How does a small protein grip a surface that is both greasy and charged? This site on a Lactobacillaceae glycosyltransferase mixes aromatic and aliphatic side chains with acids and bases, and covering the first kind risks cutting the second off from water.

The target sequence: MKKGALIKKSNRFPAFSVLITVYSKEKPEFLEKSIKSVINQTVVPNQIIIVEDGKLTSELEKVIENHRKSFLNDFTIVKLDKNMGRGIASNAGIENATNEWIAKMDSDDISKPDRFEIQLKAIQKHPEAVAIGGQIEEFIGRQSNIISKRKVPLDSESIFKFAKYRSPVNNPTVMFKKSVVKELGEYSNLRFLEDYDLWVKMLTAGFKIVNVPETLVDMRMSDSLYSRRGGFKYLFIYVKLKDKWRRMGMGNYLSMFTSDAAMLLNTVIPTKVRKLTYKKFLR

The starting design, an 88-residue minibinder: MRRFDDDDDDDEEEDRRFLREIQAYLDLLRRRRRRTTDPREIRFIRLDLLFVAWILRFYLRDNPGSPAAPRARRLIAEIRRDLRAMRR

Modelled complex:
Amino acid sequence: MKKGALIKKSNRFPAFSVLITVYSKEKPEFLEKSIKSVINQTVVPNQIIIVEDGKLTSELEKVIENHRKSFLNDFTIVKLDKNMGRGIASNAGIENATNEWIAKMDSDDISKPDRFEIQLKAIQKHPEAVAIGGQIEEFIGRQSNIISKRKVPLDSESIFKFAKYRSPVNNPTVMFKKSVVKELGEYSNLRFLEDYDLWVKMLTAGFKIVNVPETLVDMRMSDSLYSRRGGFKYLFIYVKLKDKWRRMGMGNYLSMFTSDAAMLLNTVIPTKVRKLTYKKFLR
Amino acid sequence: MRRFDDDDDDDEEEDRRFLREIQAYLDLLRRRRRRTTDPREIRFIRLDLLFVAWILRFYLRDNPGSPAAPRARRLIAEIRRDLRAMRR
């Protein structure tokens, strides 16, 4: 047999799609950097899907069209009539994916140059996994200004235990199987926590998730204002979902209570701090 | 941090949706309360009700002039009645 059989077994990666959702208030320069970081990978995606979550500005459309013209593989644009939210927009992109593996990419983040190579190697190493995530570093302004890291556990057993308390996968880093996500009903129509809800669905259905130890994405953090309205709405969705997840087999009454109480305290304290920061920036 | 459209009509519609979702959740908790005899579940339903009441109080504090404020106050009153009934 030719080298094709050896390449198939040891060095060939499965085809994959990258899904980016974008809406009208995104900054063109952020979207430009996000798309470039996906195109300039050591392993180039077989398809890029851009979901326009409502009508975009002409500047955003220019960024998308310029990359569509220059990208050598499939570049799919899905246009939604109105802003449906990240979850529903992501589902529209999933329905347009031509490959089983789908990588999520936020429109304002930057993927590390070897992100997809690392994740594809992890897929081969862990054939049981239906989703592969990784670590993130958070930055403000310049990418070099790293202000924090968000660490998640690596193996599926640790991920299951972690999910009782906190989201076990960094959504900006995730690659997942299309067939599994569709079987589970895709992203829920939630303003918040649609990603965490998807991970709980996977784990409680007996599917395995793995995270790599590497930082895969630099996540852009905003100096934008606290929203008073978002804080209590987030808390309500959190409380409702923790009870739902407990009933699905994720956690118990004690883990639910401790998580809800901690989130309540976090909402109260950061809301006061965020209000003061808001007044500072507006002066 | 969540970014939302600043259109006042969108905010009012979002508040109405929010309060409808709370009402639906309260109705769900009432149905579960009627069907259960497990003291642990009853205690945690009480905790959920307290959390929802706190959330509504935060909403009212941050949005005192909202057209939806009267409905938020009625929901708090419903929660108070539910909690009193569960003490028996």
């Amino acid at each position: 047999m030719k080298k094709g059989a050896l390449i198939k077994k040891s060095n060939r990666f499965p085809a994959f799609s990258v899904l980016i959702t974008v809406y009208s208030k995104e900054k063109p320069e952020f979207l430009e950097k996000s798309i470039k970081s996906v195109i300039n990978q050591t392993v180039v995606p077989n398809q890029i899907i851009i979901v326009e979550d409502g009508k975009l500005t002409s500047e955003l459309e220019k960024v998308i069209e310029n990359h569509r013209k220059s990208f050598l593989n499939d570049f799919t644009i899905v246009k939604l009539d109105k802003n449906m939210g990240r979850g529903i927009a992501s589902n529209a992109g999933i329905e347009n994916a031509t490959n089983e593996w789908i990588a999520k990419m936020d429109s304002d983040d930057i993927s590390k140059p070897d992100r997809f190579e690392i994740q594809l190697k992890a897929i081969q190493k862990h054939p049981e996994a239906v989703a592969i995530g990784g670590q993130i570093e958070e930055f403000i302004g310049r990418q070099s200004n790293i202000i924090s890291k968000r660490k998640v556990p690596l193996d599926s057993e640790s991920i299951f235990k972690f999910a009782k308390y906190r989201s076990p996968v960094n959504n900006p880093t995730v690659m997942f199987k299309k067939s599994v996500v569709k079987e589970l009903g895709e992203y829920s129509n939630l303003r918040f926590l649609e990603d965490y809800d998807l991970w709980v669905k996977m784990l409680t259905a007996g599917f395995k998730i793995v995270n790599v130890p590497e930082t895969l994405v630099d996540m852009r953090m905003s100096d934008s204002l606290y929203s008073r309205r978002g804080g209590f709405k987030y808390l309500f969705i959190y409380v409702k979902l923790k009870d739902k997840w407990r009933r699905m087999g994720m956690g118990n009454y004690l883990s639910m209570f401790t998580s809800d109480a901690a989130m309540l305290l976090n909402t109260v304290i950061p809301t006061k701090v965020r209000k003061l920061t808001y007044k500072k920036f507006l002066r | 941090m969540r970014r939302f459209d600043d259109d006042d009509d969108d905010d009012e519609e979002e508040d109405r949706r929010f309060l409808r979702e709370i009402q639906a959740y309260l109705d769900l908790l009432r149905r579960r309360r009627r069907r259960t005899t497990d003291p642990r579940e009853i205690r945690f339903i009480r905790l959920d009700l307290l959390f929802v009441a706190w959330i509504l109080r935060f909403y009212l504090r941050d949005n005192p002039g909202s057209p939806a404020a009267p409905r938020a106050r009625r929901l708090i009153a419903e929660i108070r009645r539910d909690l009193r009934a569960m003490r028996r």

All structures and binding outcomes here are computed predictions, not experimental measurements. Each mutant is made from the best binder so far, the current lead, and its replacements are kept only if it does better.

## Glu41 and Ile55

With glutamate 41 to valine and isoleucine 55 to histidine, we'd expect binding to be far weaker than the starting design's. Both sit in the binder's second helix. Ile55 rests against target Phe232, Leu235 and Phe236, whereas His55, in a shifted pose, meets Met256 and Phe257 and hydrogen-bonds to Asp260. Val41 loses the glutamate's contact with target Tyr253. Polar histidine may suit the original greasy patch poorly, but either replacement could be responsible.

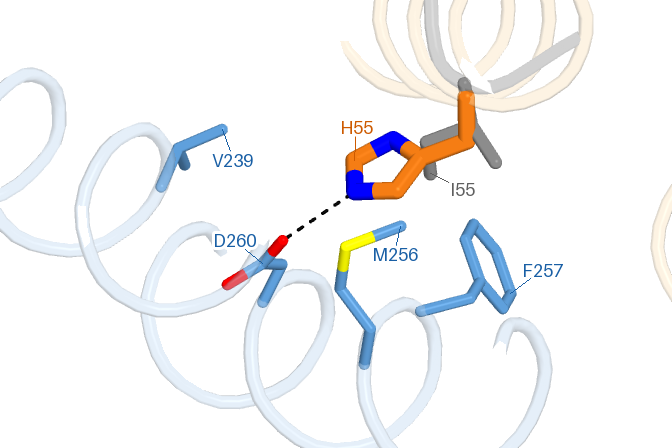
Isoleucine 55 to histidine near target Val239, Met256, Phe257 and Asp260, with the old side chain gray, the new one orange and target residues blue. Each close-up shows one of several predicted models, with close polar atoms joined by dashes; a bond that most other predictions lack is treated as absent in the text.

## Arg2 and Arg32

If arginine 2 to methionine and arginine 32 to histidine are engineered in, the target is predicted to find an essentially unchanged partner. Met2, in the opening loop, only grazes the target. In the first helix, His32 gives up a salt bridge to target Asp243 but removes a positive charge from beside Arg246 and Arg247. Those effects may cancel.

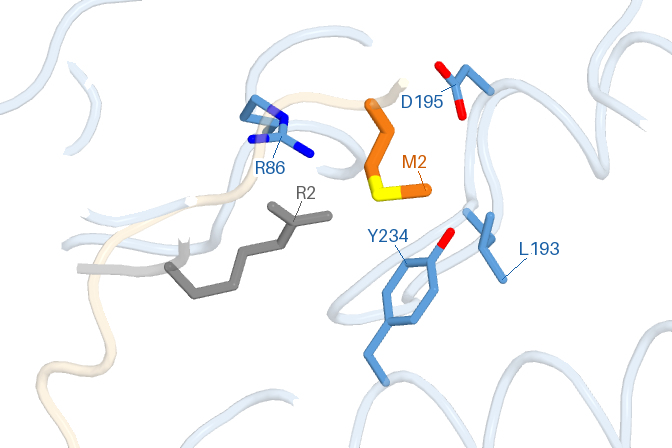
Arginine 2 to methionine, with target Arg86, Leu193, Asp195 and Tyr234.

## Asp15

Benchmarked against the current lead, aspartate 15 to tyrosine ranks lower for predicted binding. This first-helix aspartate forms salt bridges with target Arg229 and Lys233. Tyrosine instead leans on Phe232 and Lys233 as the pose shifts, and that packing apparently fails to repay the lost charge pairing.

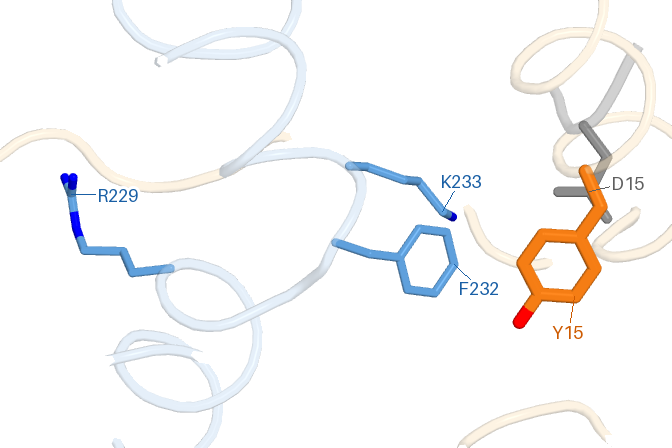
Aspartate 15 to tyrosine, with target Arg229, Phe232 and Lys233.

## Phe18

By the model's reckoning, phenylalanine 18 to valine makes a far stronger binder, which becomes the current lead. The smaller first-helix side chain keeps target Phe232 and Lys233 but lets go of Phe236. The pose moves, and binder Trp54 gains a hydrogen bond to target Thr267. Removing the bulky ring may let the helices settle more comfortably.

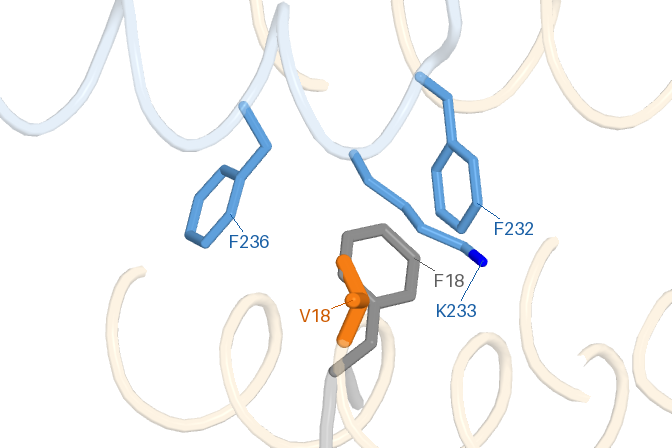
Phenylalanine 18 to valine, with target Phe232, Lys233 and Phe236.

## Met1 and Phe51

For methionine 1 to glutamine with phenylalanine 51 to methionine, we'd expect much weaker binding than the current lead's. In the second helix, Phe51 touches target Phe257, Asp260 and Leu264; Met51 no longer reaches Phe257. Hydrogen bonds from binder Trp54 and Arg61 to target Thr267 also vanish. Lost aromatic packing is a plausible cause, though Gln1, which just skims the target, cannot be excluded.

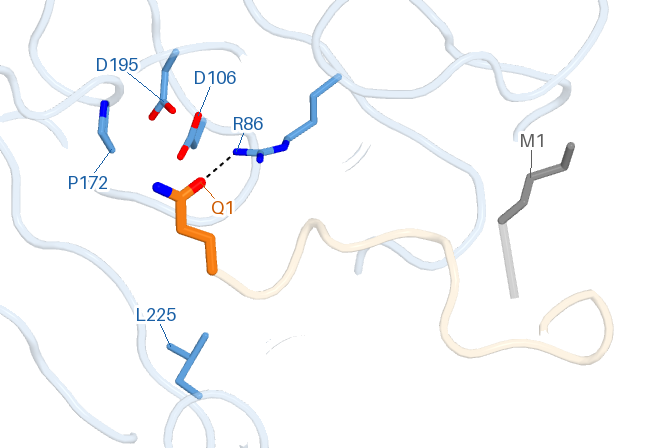
Methionine 1 to glutamine, with target Arg86, Asp106, Pro172, Asp195 and Leu225.

## Leu47 and Phe51

Introduce leucine 47 to methionine and phenylalanine 51 to tyrosine, and the target is expected to find a much looser partner. Met47 still lies against target Phe257. Tyr51 keeps the old ring's neighbors, adding target Val239 and a hydrogen bond to the Phe257 backbone. These contacts don't explain the drop, although burying a hydroxyl can be costly.

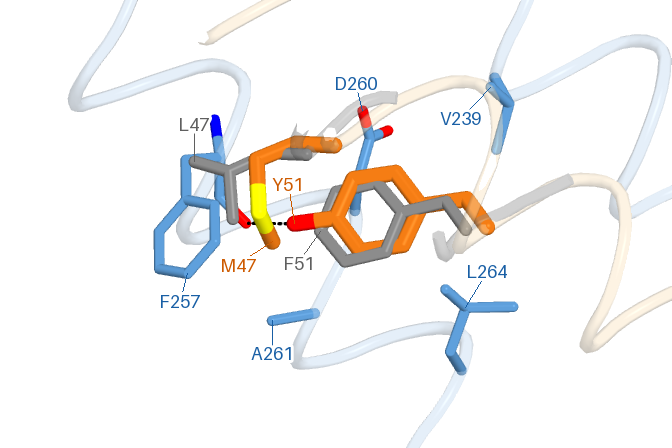
Phenylalanine 51 to tyrosine and leucine 47 to methionine, with target Val239, Phe257, Asp260, Ala261 and Leu264.

## Glu41

Set against the current lead, glutamate 41 to arginine ranks about equally for predicted binding and is not kept. In the lead, Glu41 forms a salt bridge with target Arg246 and a hydrogen bond with Tyr253; arginine finds no lasting partner. New contacts elsewhere, including a salt bridge from binder Asp7 to target Lys25, may compensate.

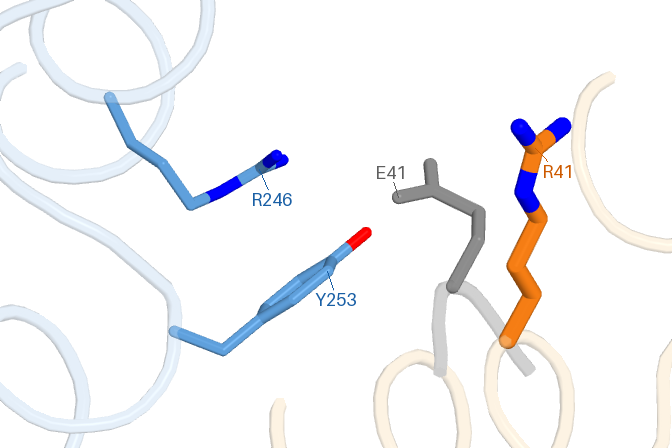
Glutamate 41 to arginine, with target Arg246 and Tyr253.

## Glu14 and Leu47

The model rates the mutant with glutamate 14 to histidine and leucine 47 to isoleucine a far weaker binder than the current lead. Beforehand, first-helix Glu14 touches target Lys233, and Leu47 touches target Phe257. The mutant cannot be placed reliably, so contacts can't tell us whether the lost charge or the altered branching matters more.

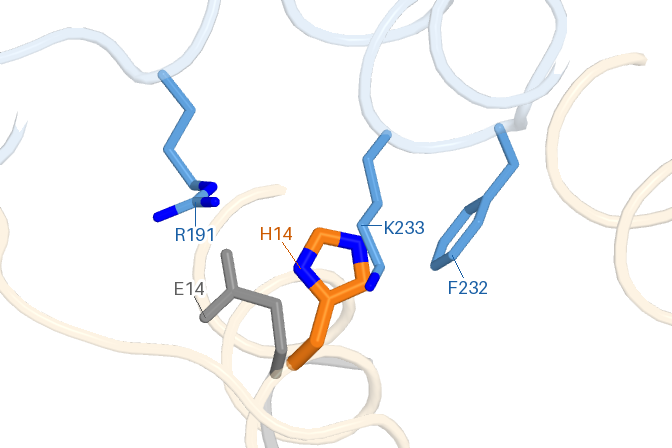
Glutamate 14 to histidine, overlaid on the earlier pose with target Arg191, Phe232 and Lys233.

## Met1 and Ile22

With methionine 1 to glutamine and isoleucine 22 to phenylalanine, we'd expect binding far below the current lead's. Gln1 hardly meets the target. In the first helix, Phe22 keeps isoleucine's contact with target Phe236 and adds Phe232, but binder Glu41 loses its bonds to target Arg246 and Tyr253. The larger ring may disturb the fit, though its effect isn't isolated.

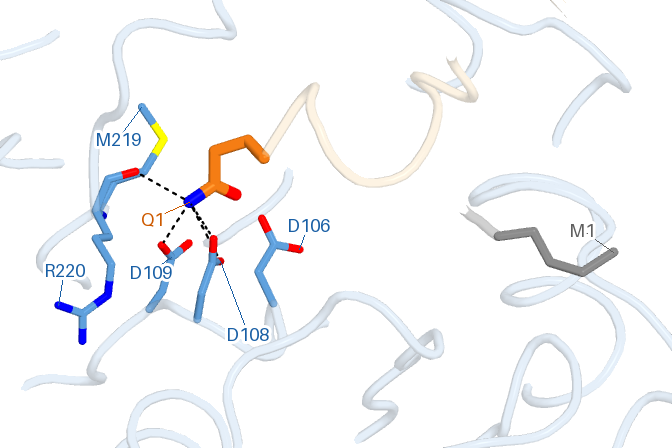
Methionine 1 to glutamine, with target Asp106, Asp108, Asp109, Met219 and Arg220.

## Arg3 and Asp48

If arginine 3 to glutamate and aspartate 48 to asparagine are built in, the target is predicted to find a tighter partner. Both replacements join Val18 in the current lead. Second-helix Asp48 sits close to another negative charge, target Asp260, while neutral Asn48 hydrogen-bonds to target Asp243. In the loop, Glu3 brushes target Tyr23 and Arg228, where arginine has no stable contact. Relief of repulsion is an appealing explanation, but neither replacement is tested alone.

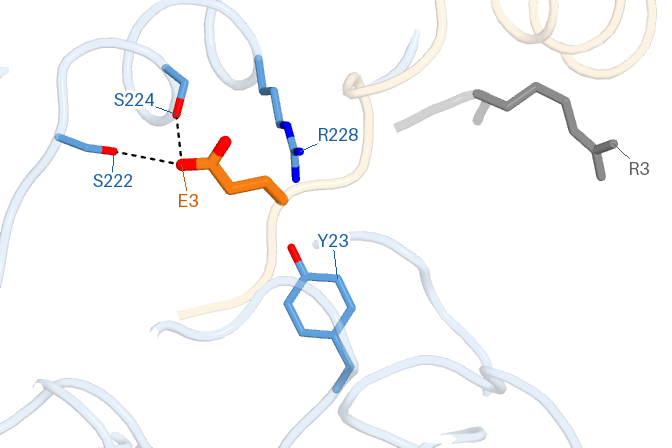
Arginine 3 to glutamate, with target Tyr23, Ser222, Ser224 and Arg228.

## Phe58

Compared with the current lead, phenylalanine 58 to leucine ranks far lower for predicted binding. The ring, late in the second helix, spans target Gly231, Phe232, Leu235 and Thr267. With leucine, no trustworthy arrangement emerges, suggesting that this spot needs the ring's size or shape as well as its greasiness.

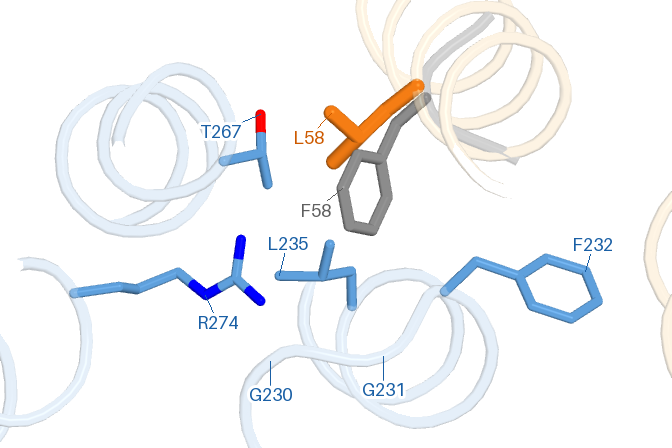
Phenylalanine 58 to leucine, overlaid on the earlier pose with target residues including Gly231, Phe232, Leu235 and Thr267.

## Tyr25

As modelled, tyrosine 25 to phenylalanine gives about as good a binder as the current lead, so tyrosine stays. Either ring reaches from the first helix to target Phe236 and Lys240. Phenylalanine still touches target Asp243 but cannot hydrogen-bond to it, so the hydroxyl seems to add little.

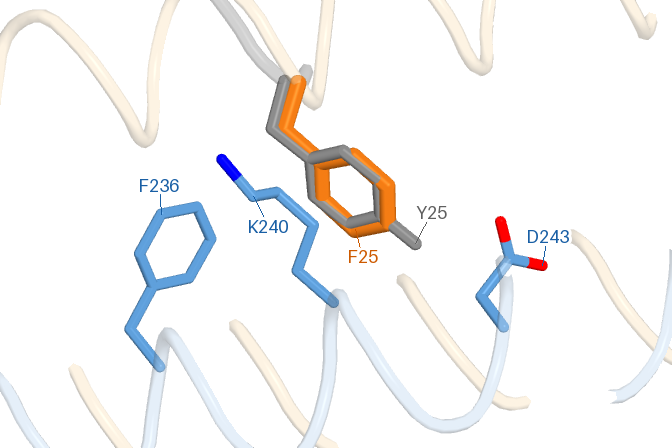
Tyrosine 25 to phenylalanine, with target Phe236, Lys240 and Asp243.

## Tyr25 and Leu47

For tyrosine 25 to phenylalanine plus leucine 47 to tyrosine, we'd expect weaker binding than the current lead's. Tyr47 retains target Tyr253, Met256 and Phe257 and adds hydrogen bonds to Asp260 and the Met256 backbone. However, binder Trp54 loses its hydrogen bonds and Ile55 leaves target Leu264. Since Phe25 alone is about neutral, the likely culprit is Tyr47, whose bulk may unseat the helix.

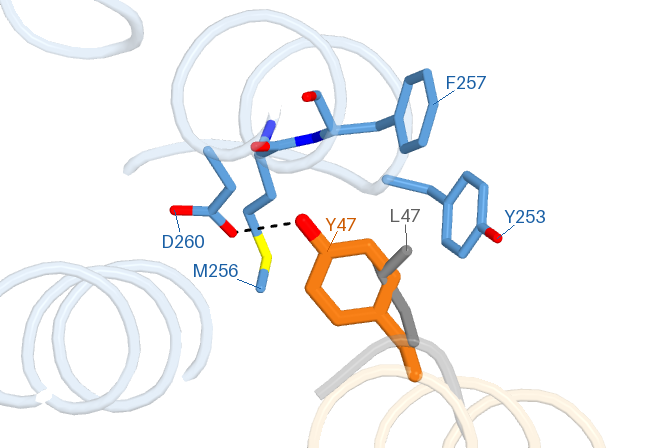
Leucine 47 to tyrosine, with target Tyr253, Met256, Phe257 and Asp260.

## Asp11

Engineer in aspartate 11 to leucine, and the target is predicted to find a far looser partner. Asp11 has no persistent target contact in the current lead, and the mutant's placement is uncertain, so contacts offer no explanation. An acid near the start of the first helix might help stabilize it.

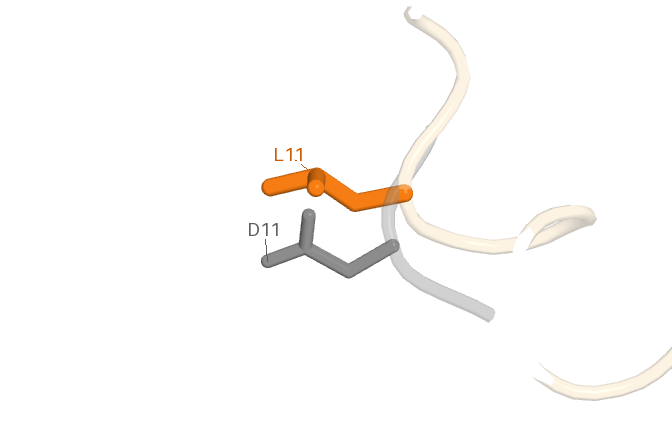
Aspartate 11 to leucine, overlaid on the earlier pose with no target residue close enough to draw.

## Glu3 and Asp15

Benchmarked against the current lead, glutamate 3 to aspartate with aspartate 15 to glutamine ranks much lower for predicted binding. The binder adopts a different pose, with position 3 losing its light touch on target Tyr23 and Arg228 and position 15 leaving target Phe232. This echoes the earlier cost of replacing Asp15, though Asp3 may share the blame.

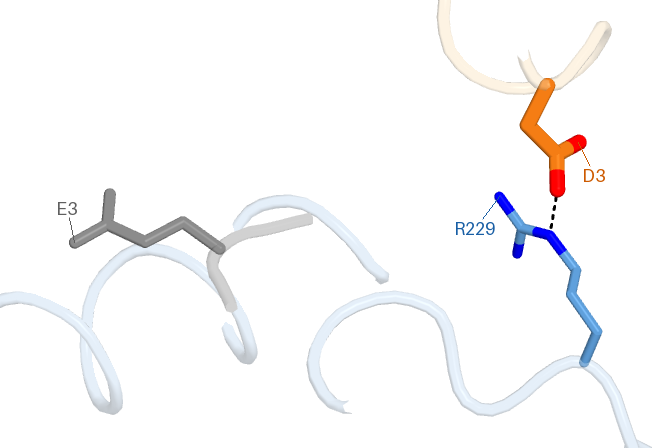
Glutamate 3 to aspartate, with target Arg229.

## What this target wants

The best design carries arginine 3 to glutamate, phenylalanine 18 to valine and aspartate 48 to asparagine. Its predicted binding is far better than the starting design's, and its interface is modelled with confidence.

Its sequence: MREFDDDDDDDEEEDRRVLREIQAYLDLLRRRRRRTTDPREIRFIRLNLLFVAWILRFYLRDNPGSPAAPRARRLIAEIRRDLRAMRR

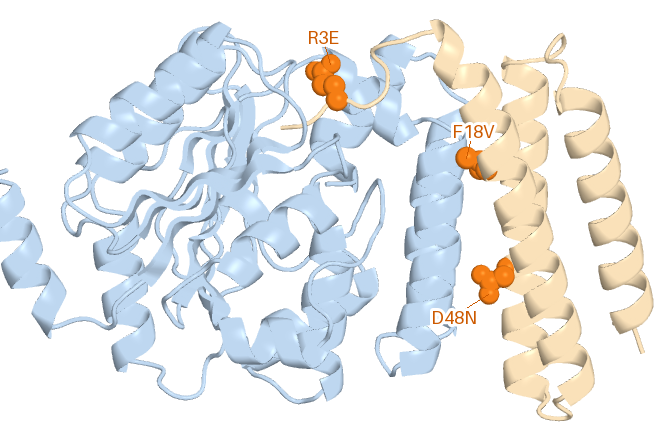
The final complex, with the target pale blue, the binder pale orange and side chains that differ from the start as orange spheres.

The predictions favor a hydrophobic stripe along the binder's second helix: Phe44 and Leu47 by target Tyr253 and Met256, Phe51 by target Phe257 and Leu264, and Ile55 and Phe58 by target Phe232 and Leu235. Alongside, binder Trp54 hydrogen-bonds to target Thr267. On the first helix, they favor compact Val18, aliphatic Ile22 and a ring at position 25, with or without its hydroxyl.

Among the binder's polar residues, they favor acids at positions 11 and 15, possibly also 14, and neutral Asn48 near the target's aspartates, at least when paired with Glu3. The charges at positions 32 and 41 look more negotiable.

They argue against a bulky ring at position 18 or 47 and against shrinking Phe58. Less certainly, since the evidence comes from paired replacements, they discourage enlarging Ile22 or adding polarity at positions 51 and 55, even when that brings a new hydrogen bond.